# Design review: a minibinder for ribosome hibernation promoting factor

The target is ribosome hibernation promoting factor from Porphyromonas cangingivalis.

Target sequence: MKLRVQHTNFEATEKLIQYTEKKVGKLEKFYADIINAEVLLSVEKPETNHNKSAKITLVVKDDNLFAEKVADTFEEAVNQACEALEKQLDKYKDKVRGK

Starting binder sequence: SISPEVRREILNWPYYIRRMLENADPEDLQDLFEVSVDEAKQKARKMSPADRRILERVIAEAEAAAARGPEALRRAAERLIREYEAMQ

Here is the predicted structure of the unmutated complex.
């Protein structure tokens, strides 16, 4: 799996990037045939609370799976997006297997 | 006295610690704590020298508690919430 993490509208710390790579990378243990993962971390509406966005796209053979979560912290948004993608990967695996 | 900005940062962090300990996968706890410390230190560098000293003391207290384990960290977070909410 090729993994790319991008960030915009804020100064990302090294530890945040490392955590994001580790957490999203674990999705490959859940489904080994993920081709690419793209992550965008951004601040939405800088004047507000609850504005840390994580957008994650997984490229698999026959689909693109996508989750966007907004939370108080980037690491919480990443966790929530990964949970949503695990559910989507389960459905995708059932679709491919249960033909 | 403590600026409203520093008081807010002090309170946001122990509330985050409580959420982390309650909701996160146990295998992620150390990494999540380190992420939050790194972000708090980044914020402290942008503060006045007086405010920075206060936040750095809070960070050091949290790091010492984390070294003793997640229960010690939870108790430290609860104490910080009580202390800084009572100020105003």
């Amino acid at each position: 799996m090729k993994l790319r993490v991008q960030h915009t509208n804020f100064e990302a710390t090294e530890k945040l990037i490392q955590y994001t790579e580790k957490k999203v990378g674990k999705l490959e243990k859940f489904y080994a045939d993920i081709i690419n993962a793209e992550v965008l971390l951004s601040v939405e509406k800088p004047e507000t609370n609850h504005n840390k966005s994580a957008k994650i796209t997984l490229v698999v053979k026959d689909d693109n799976l996508f989750a966007e979560k907004v939370a108080d912290t980037f690491e919480e948004a990443v966790n929530q997006a990964c949970e949503a993608l695990e559910k989507q990967l389960d459905k995708y695996k059932d679709k491919v297997r249960g033909k | 006295s403590i600026s409203p900005e520093v008081r807010r940062e002090i309170l946001n962090w122990p509330y985050y610690i409580r959420r982390m300990l309650e909701n996160a996968d146990p295998e992620d706890l150390q990494d999540l704590f380190e992420v939050s410390v790194d972000e708090a230190k980044q914020k402290a560098r942008k503060m006045s020298p007086a405010d920075r000293r206060i936040l750095e003391r809070v960070i050091a207290e949290a790091e010492a508690a984390a070294a003793r384990g997640p229960e010690a960290l939870r108790r430290a977070a609860e104490r910080l919430i009580r202390e800084y909410e009572a100020m105003q």

All structures and binding effects described here are predicted by computation, and none is measured in a laboratory.

## 1. p.Leu32Tyr/p.Asp38Glu

Both replacements fall in helix 2 of the starting binder, the first incumbent. Leu32 rests against target Tyr19 and Glu75, and Asp38 against target Thr13 and Lys15. The variant is about as likely to bind, by the model, and is not kept.

Tyr32 also reaches target Glu76, while Glu38 adds hydrogen bonds to target Thr13 and the backbone of Glu14 and Lys15. Losses elsewhere may cancel these gains: binder Tyr16 loses some packing, and binder Asp25 trades its salt bridge with target Lys23 for a position near the like-charged Glu83.

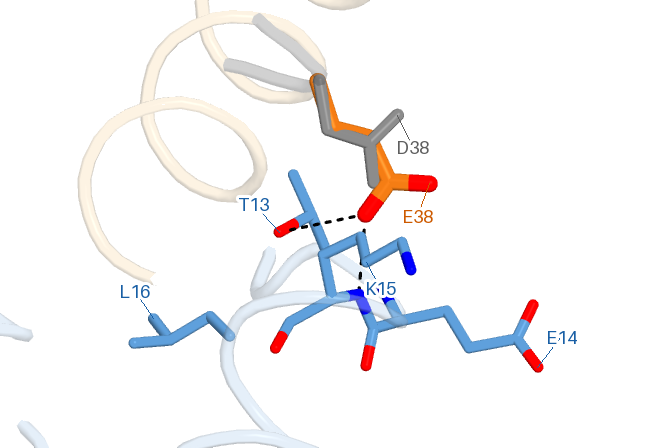
Binder p.Asp38Glu beside target Thr13, Glu14, Lys15 and Leu16, with the old side chain gray, the new one orange and target residues blue. Here and below, any dashes link polar atoms that lie close in one sampled model; some don't hold up in repeat predictions, and the text doesn't count them.

## 2. p.Arg19Asn/p.Glu27Trp

Binder Arg19, in helix 1, forms salt bridges with target Asp72 and Glu76, and Glu27, in helix 2, forms one with target Lys26. Replacing both is predicted to weaken binding greatly, so the incumbent stays.

The variant cannot be placed reliably on the target. Losing complementary charges on both helices is a likely cause, though neither replacement can be blamed separately.

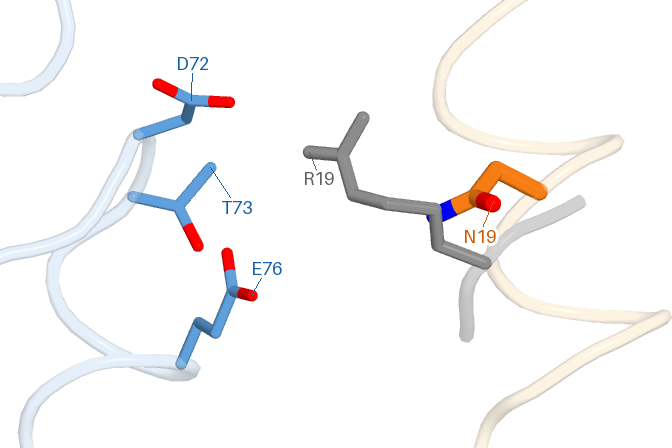
Binder p.Arg19Asn with target Asp72, Thr73 and Glu76.

## 3. p.Leu32Met

This variant changes only binder Leu32, which lies against target Tyr19 and Glu75. The replacement is expected to enhance affinity, and the variant becomes the incumbent.

Met32 touches the same partners, while binder Asp28 stops packing against target Tyr19. The contacts offer no clear explanation, but flexible, unbranched methionine may fit beside the ring more comfortably.

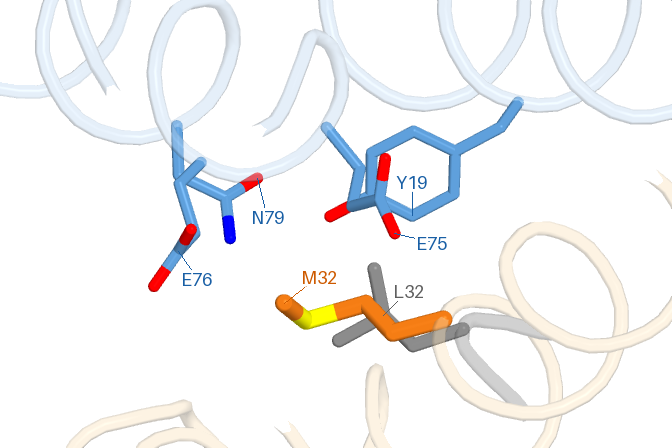
Binder p.Leu32Met among target Tyr19, Glu75, Glu76 and Asn79.

## 4. p.Val35Asp/p.Lys46Glu

In binder helix 2, Val35 nestles among target Lys15, Leu16, Tyr19 and Glu75, and Lys46 pairs with target Glu11. Making both acidic is predicted to destabilize the complex severely, and the variant is dropped.

No dependable bound arrangement emerges. Aspartate would put a charge into a partly hydrophobic site beside target Glu75, and glutamate would face the like-charged target Glu11. Either could account for the loss.

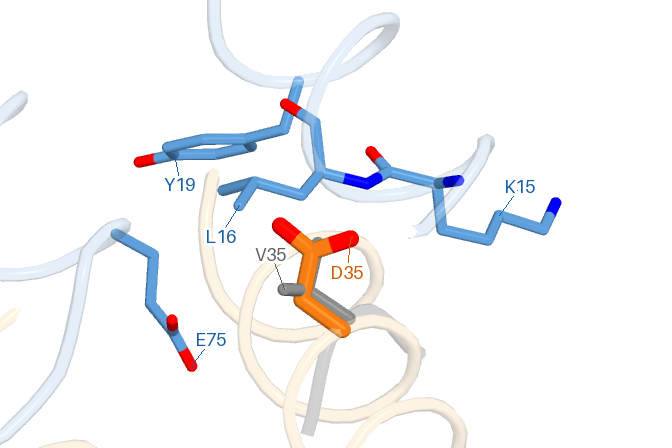
Binder p.Val35Asp laid onto the earlier design's pose, with target Lys15, Leu16, Tyr19 and Glu75.

## 5. p.Asn12Arg

Asn12, in binder helix 1, has no consistent contact with the target. Arginine here is expected to leave affinity about the same and is not carried forward.

The longer side chain forms a hydrogen bond with Asn49 in a target loop. That bond may only repay the cost of immobilizing a flexible residue and displacing water.

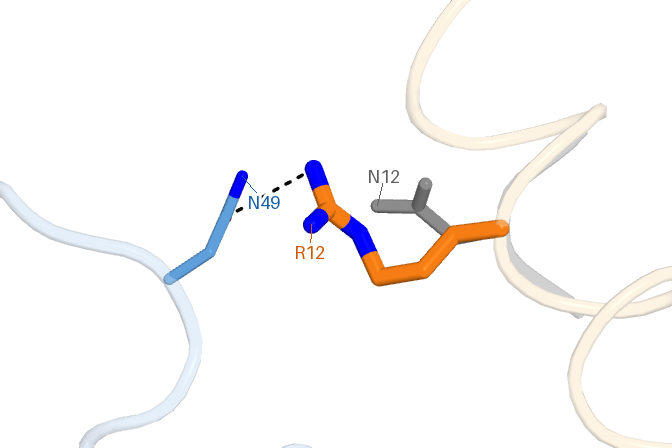
Binder p.Asn12Arg next to target Asn49.

## 6. p.Asp38Ala/p.Glu39Ser

Two neighboring acids in binder helix 2 become small and neutral. Asp38 sits against target Thr13 and Lys15, while Glu39 only grazes Thr13. By the model, this variant is more likely to bind. It becomes the incumbent, adding both replacements to Met32.

Ala38 and Ser39 keep the old contacts, which leaves the gain unexplained by contacts alone. Alanine favors helices, and less negative charge may help near target Glu75, which lies close to binder Glu39 in the starting design. The two contributions cannot be separated.

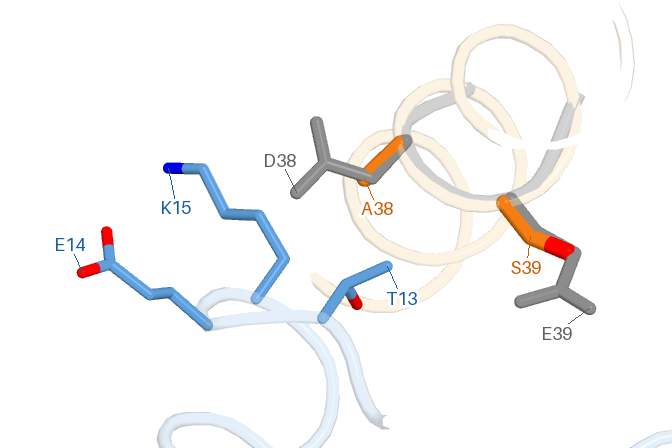
Binder p.Asp38Ala/p.Glu39Ser with target Thr13, Glu14 and Lys15.

## 7. p.Glu5Arg/p.Lys46Arg

Binder Glu5, in helix 1, has no lasting target partner, and Lys46 now only brushes target Glu11. The pair of replacements is predicted neither to strengthen nor to weaken binding appreciably, and the incumbent stands.

Arg46 forms a salt bridge with target Glu11, while Arg5 finds no partner. The new ion pair may be too exposed to water to contribute much.

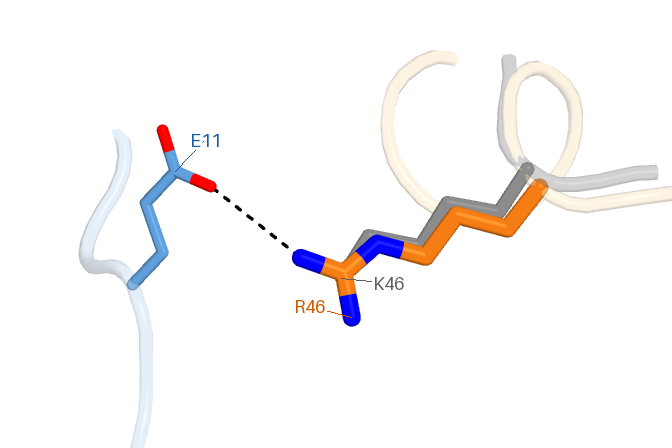
Binder p.Lys46Arg with target Glu11.

## 8. p.Glu5Arg/p.Ile54Val

Here the same helix 1 replacement accompanies a shortening of Ile54 in binder helix 3. Neither original residue regularly touches the target. Predicted stability of the complex is essentially unchanged, and neither replacement is kept.

The new side chains also stay off the interface, which probably explains the tolerance.

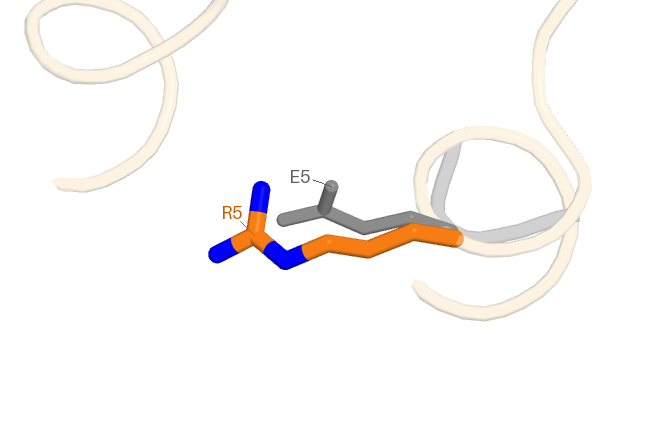
Binder p.Glu5Arg, with no target residue near enough to draw.

## 9. p.Asp28Ala

Asp28, early in binder helix 2, forms salt bridges with both Lys23 and Lys26 of the target. With alanine there, the design is far less likely to bind, by the model, so aspartate remains.

The prediction settles on no trustworthy pose. Alanine cannot pair with either lysine, and because this is the only replacement, the carboxylate appears to be an important anchor.

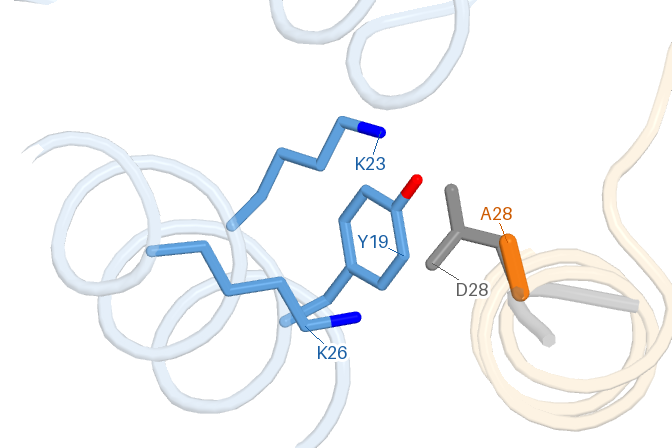
Binder p.Asp28Ala superimposed on the earlier design's pose, with target Tyr19, Lys23 and Lys26.

## 10. p.Val35Ile

This replacement adds one carbon to binder Val35, within its cluster of target Lys15, Leu16, Tyr19 and Glu75. It is expected to reduce affinity and is set aside.

Ile35 keeps those neighbors. Binder Asp28, however, gains contact with target Tyr19 and loses its bridge to Lys26, and binder Gln42 loses contact with target Thr13. The extra bulk may nudge helix 2 out of its preferred fit.

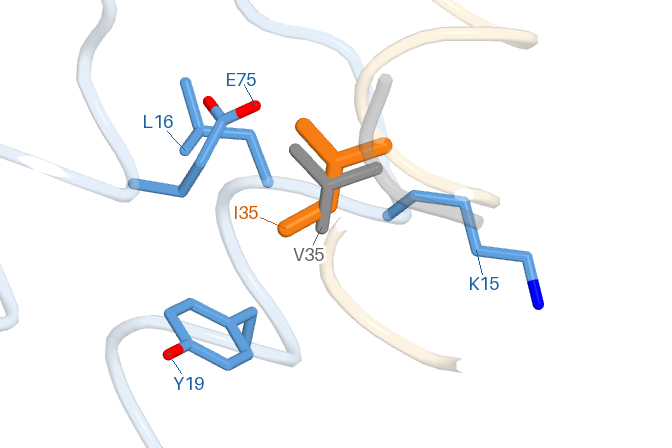
Binder p.Val35Ile among target Lys15, Leu16, Tyr19 and Glu75.

## 11. p.Val35Ser/p.Ala38Leu

Binder Val35, in that same cluster, becomes small and polar, while Ala38, against target Thr13 and Lys15, grows larger. Together they are predicted to weaken binding sharply, and the incumbent is retained.

Ser35 hydrogen-bonds to target Glu75 but no longer touches Leu16 or Tyr19, and Leu38 contacts only target Lys15. Binder Tyr16 also lets go of target Glu75, and binder Gln42 of target Thr13. Lost hydrophobic packing is a plausible cause, though the bulk of leucine may contribute.

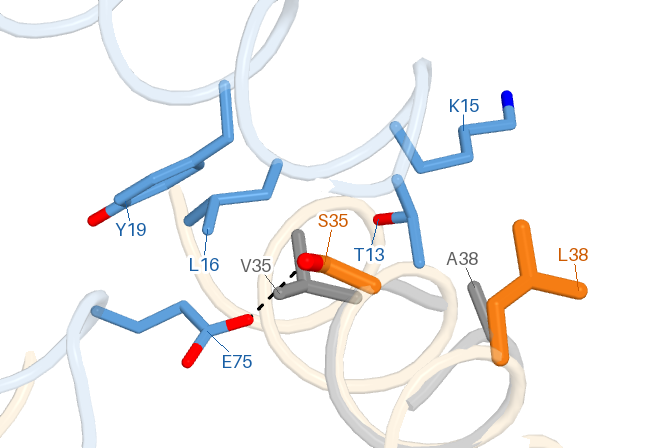
Binder p.Val35Ser/p.Ala38Leu with target Thr13, Lys15, Leu16, Tyr19 and Glu75.

## 12. p.Lys46Arg

Binder Lys46, in marginal contact with target Glu11, is now replaced on its own. The model finds the variant about equally likely to bind, and it is not adopted.

Arg46 again bridges to target Glu11. As in variant 7, that interaction seems insufficient to improve this incumbent.

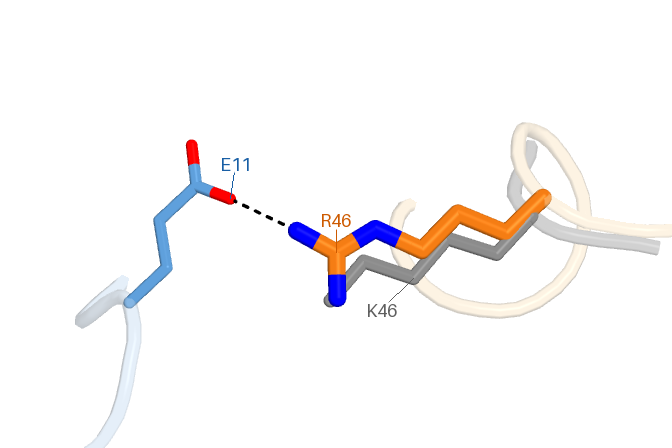
Binder p.Lys46Arg beside target Glu11.

## 13. p.Glu56Leu

Glu56 lies in binder helix 3 and makes no persistent target contact. Leucine is expected to have little effect on affinity, and the incumbent stays.

Leu56 does not engage the target either, so its hydrophobic surface presumably adds nothing to the interface.

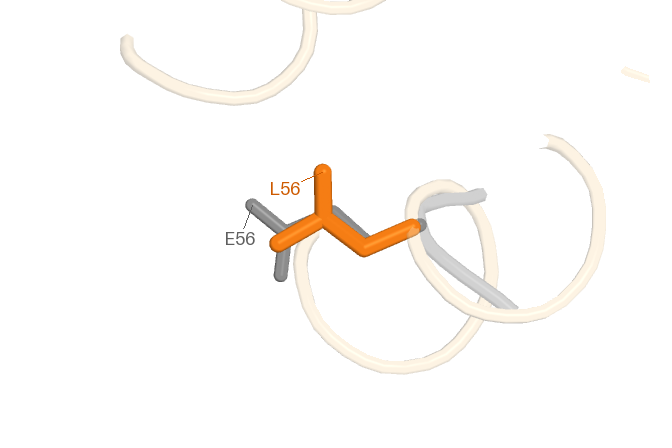
Binder p.Glu56Leu, with no target residue within drawing range.

## 14. p.Ala76Val

Ala76, in binder helix 4, is also off the interface. Valine is predicted to leave the complex about as stable as before and is not retained.

Val76 gains no target partner, and the binder appears to accommodate the larger side chain.

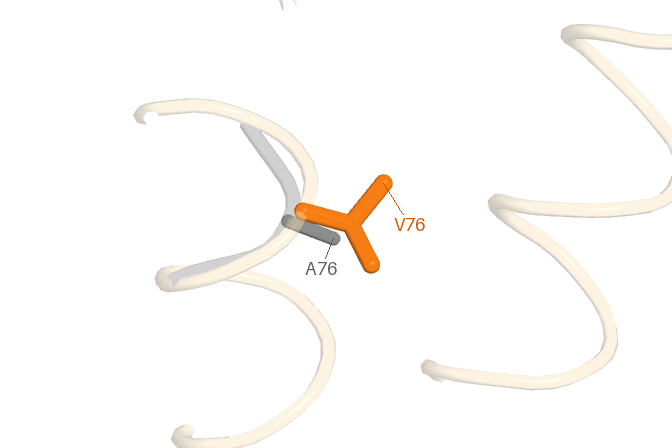
Binder p.Ala76Val, with no target residue close enough to show.

## 15. p.Tyr16Arg

From binder helix 1, Tyr16 lies across target Thr73, Glu75 and Glu76 and hydrogen-bonds to Glu75. Predicted binding is roughly unchanged with arginine, so tyrosine stays.

Arg16 still touches target Thr73 and forms a salt bridge with Asp72, but it also approaches the target's positively charged Lys52. The new attraction may roughly offset that repulsion and the lost tyrosine contacts.

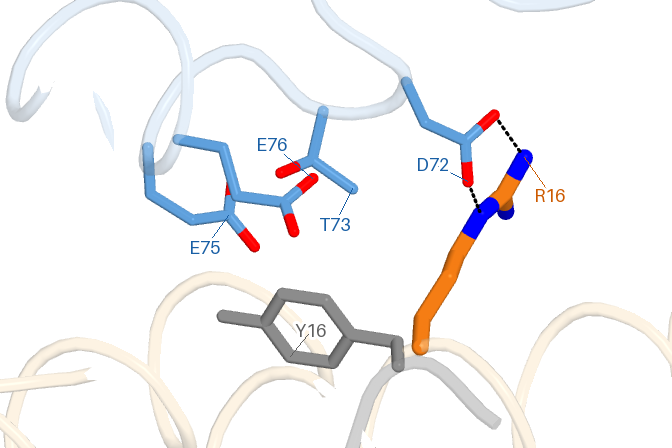
Binder p.Tyr16Arg with target Asp72, Thr73, Glu75 and Glu76.

## 16. p.Trp13Phe/p.Lys46Arg

Trp13, in binder helix 1, has no regular target contact, and binder Lys46 only skims target Glu11. This combination is predicted to stabilize the complex, and both replacements enter the incumbent.

Arg46 makes its salt bridge with target Glu11, while Phe13 remains off the interface. Since p.Lys46Arg alone is neutral in variant 12, the gain seems to require Phe13, either alone or together with Arg46. The contacts do not show why, although a smaller ring might improve packing within the binder.

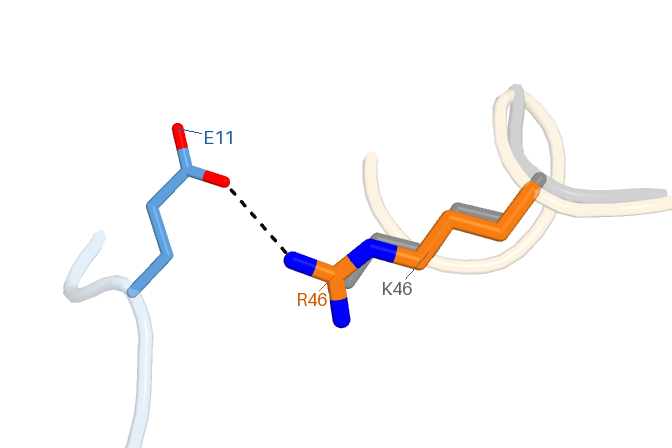
Binder p.Lys46Arg shown with target Glu11.

## 17. p.Asp31Tyr

Asp31, in binder helix 2, leans on target Tyr19 and forms a salt bridge with Lys22. Tyrosine is expected to reduce affinity greatly and is discarded.

The binder adopts a different pose, in which Tyr31 touches target Lys15, Tyr19 and Glu75 and hydrogen-bonds to Glu75. These contacts belong to a rearranged interface, which suggests that the original one depends on the salt bridge or lacks room for the ring.

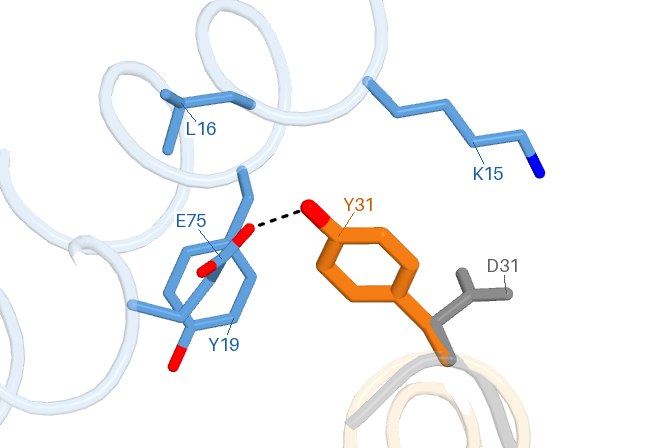
Binder p.Asp31Tyr with target Lys15, Leu16, Tyr19 and Glu75, the old binder laid onto the new pose.

## 18. p.Glu27Lys/p.Asp28Asn

Binder Glu27 pairs with target Lys26, and binder Asp28 with both Lys23 and Lys26. Reversing the first charge and neutralizing the second makes the design less likely to bind, by the model. Neither replacement is kept.

Lys27 has no stable partner, and Asn28 makes only glancing contact with target Tyr19, Lys23 and Asn79. The missing salt bridges probably explain the decline, with each position's share unresolved.

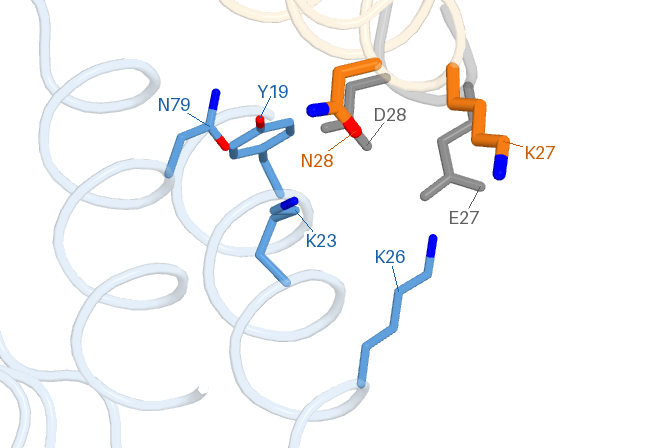
Binder p.Glu27Lys/p.Asp28Asn with target Tyr19, Lys23, Lys26 and Asn79.

## 19. p.Asp28Thr/p.Ala38Thr

Threonine replaces both binder Asp28, the partner of target Lys23 and Lys26, and binder Ala38, which meets target Thr13 and Lys15. The variant is predicted to destabilize the complex severely, leaving the incumbent in place.

Thr38 preserves the contacts of alanine, whereas Thr28 no longer engages the target. Variant 9 points to the lost carboxylate as the likelier cause, though a cost from Thr38 cannot be excluded.

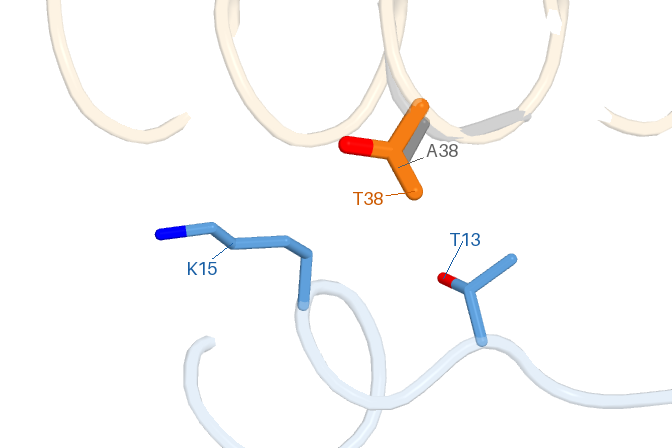
Binder p.Ala38Thr with target Thr13 and Lys15.

## The resulting design

Variant 16 is the best overall, carrying p.Trp13Phe/p.Leu32Met/p.Asp38Ala/p.Glu39Ser/p.Lys46Arg. By the model, it is far more likely to bind than the starting design, and its interface is predicted with confidence.

Final binder sequence: SISPEVRREILNFPYYIRRMLENADPEDLQDMFEVSVASAKQKARRMSPADRRILERVIAEAEAAAARGPEALRRAAERLIREYEAMQ

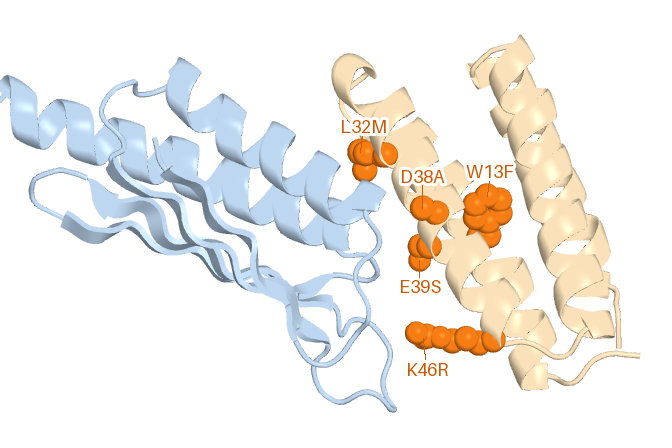
The whole final complex, with the target pale blue, the binder pale orange and side chains that differ from the start as orange spheres.

## What this target wants from a binder

The predictions favor a helix that lines up acids with the target's lysines: binder Glu27 with Lys26, Asp28 with Lys23 and Lys26, Asp31 with Lys22, and Glu34 with Lys15. The evidence is strongest for binder Asp28 and Asp31, where single replacements are very costly, while Glu34 is untested.

Beside these charges, they favor closely fitted hydrophobic residues: methionine at binder position 32 against target Tyr19, and valine at 35 against target Lys15, Leu16, Tyr19 and Glu75. Small, neutral residues at binder positions 38 and 39 are preferred as a pair.

Around this core, binder Arg19 pairs with target Asp72 and Glu76, and binder Tyr16 covers target Thr73, Glu75 and Glu76, although arginine serves about as well there. Binder Gln42 and Arg46 hold the target loop at Glu11, with Arg46 part of a predicted gain only alongside Phe13.

The predictions argue against removing the acids that face target Lys22, Lys23 and Lys26, or enlarging binder position 35. Polar residues at 35 and loss of binder Arg19 also look unfavorable, though both are seen only in combination with other replacements. An extra hydrogen bond or salt bridge at the rim is not, by itself, a reason to expect higher affinity.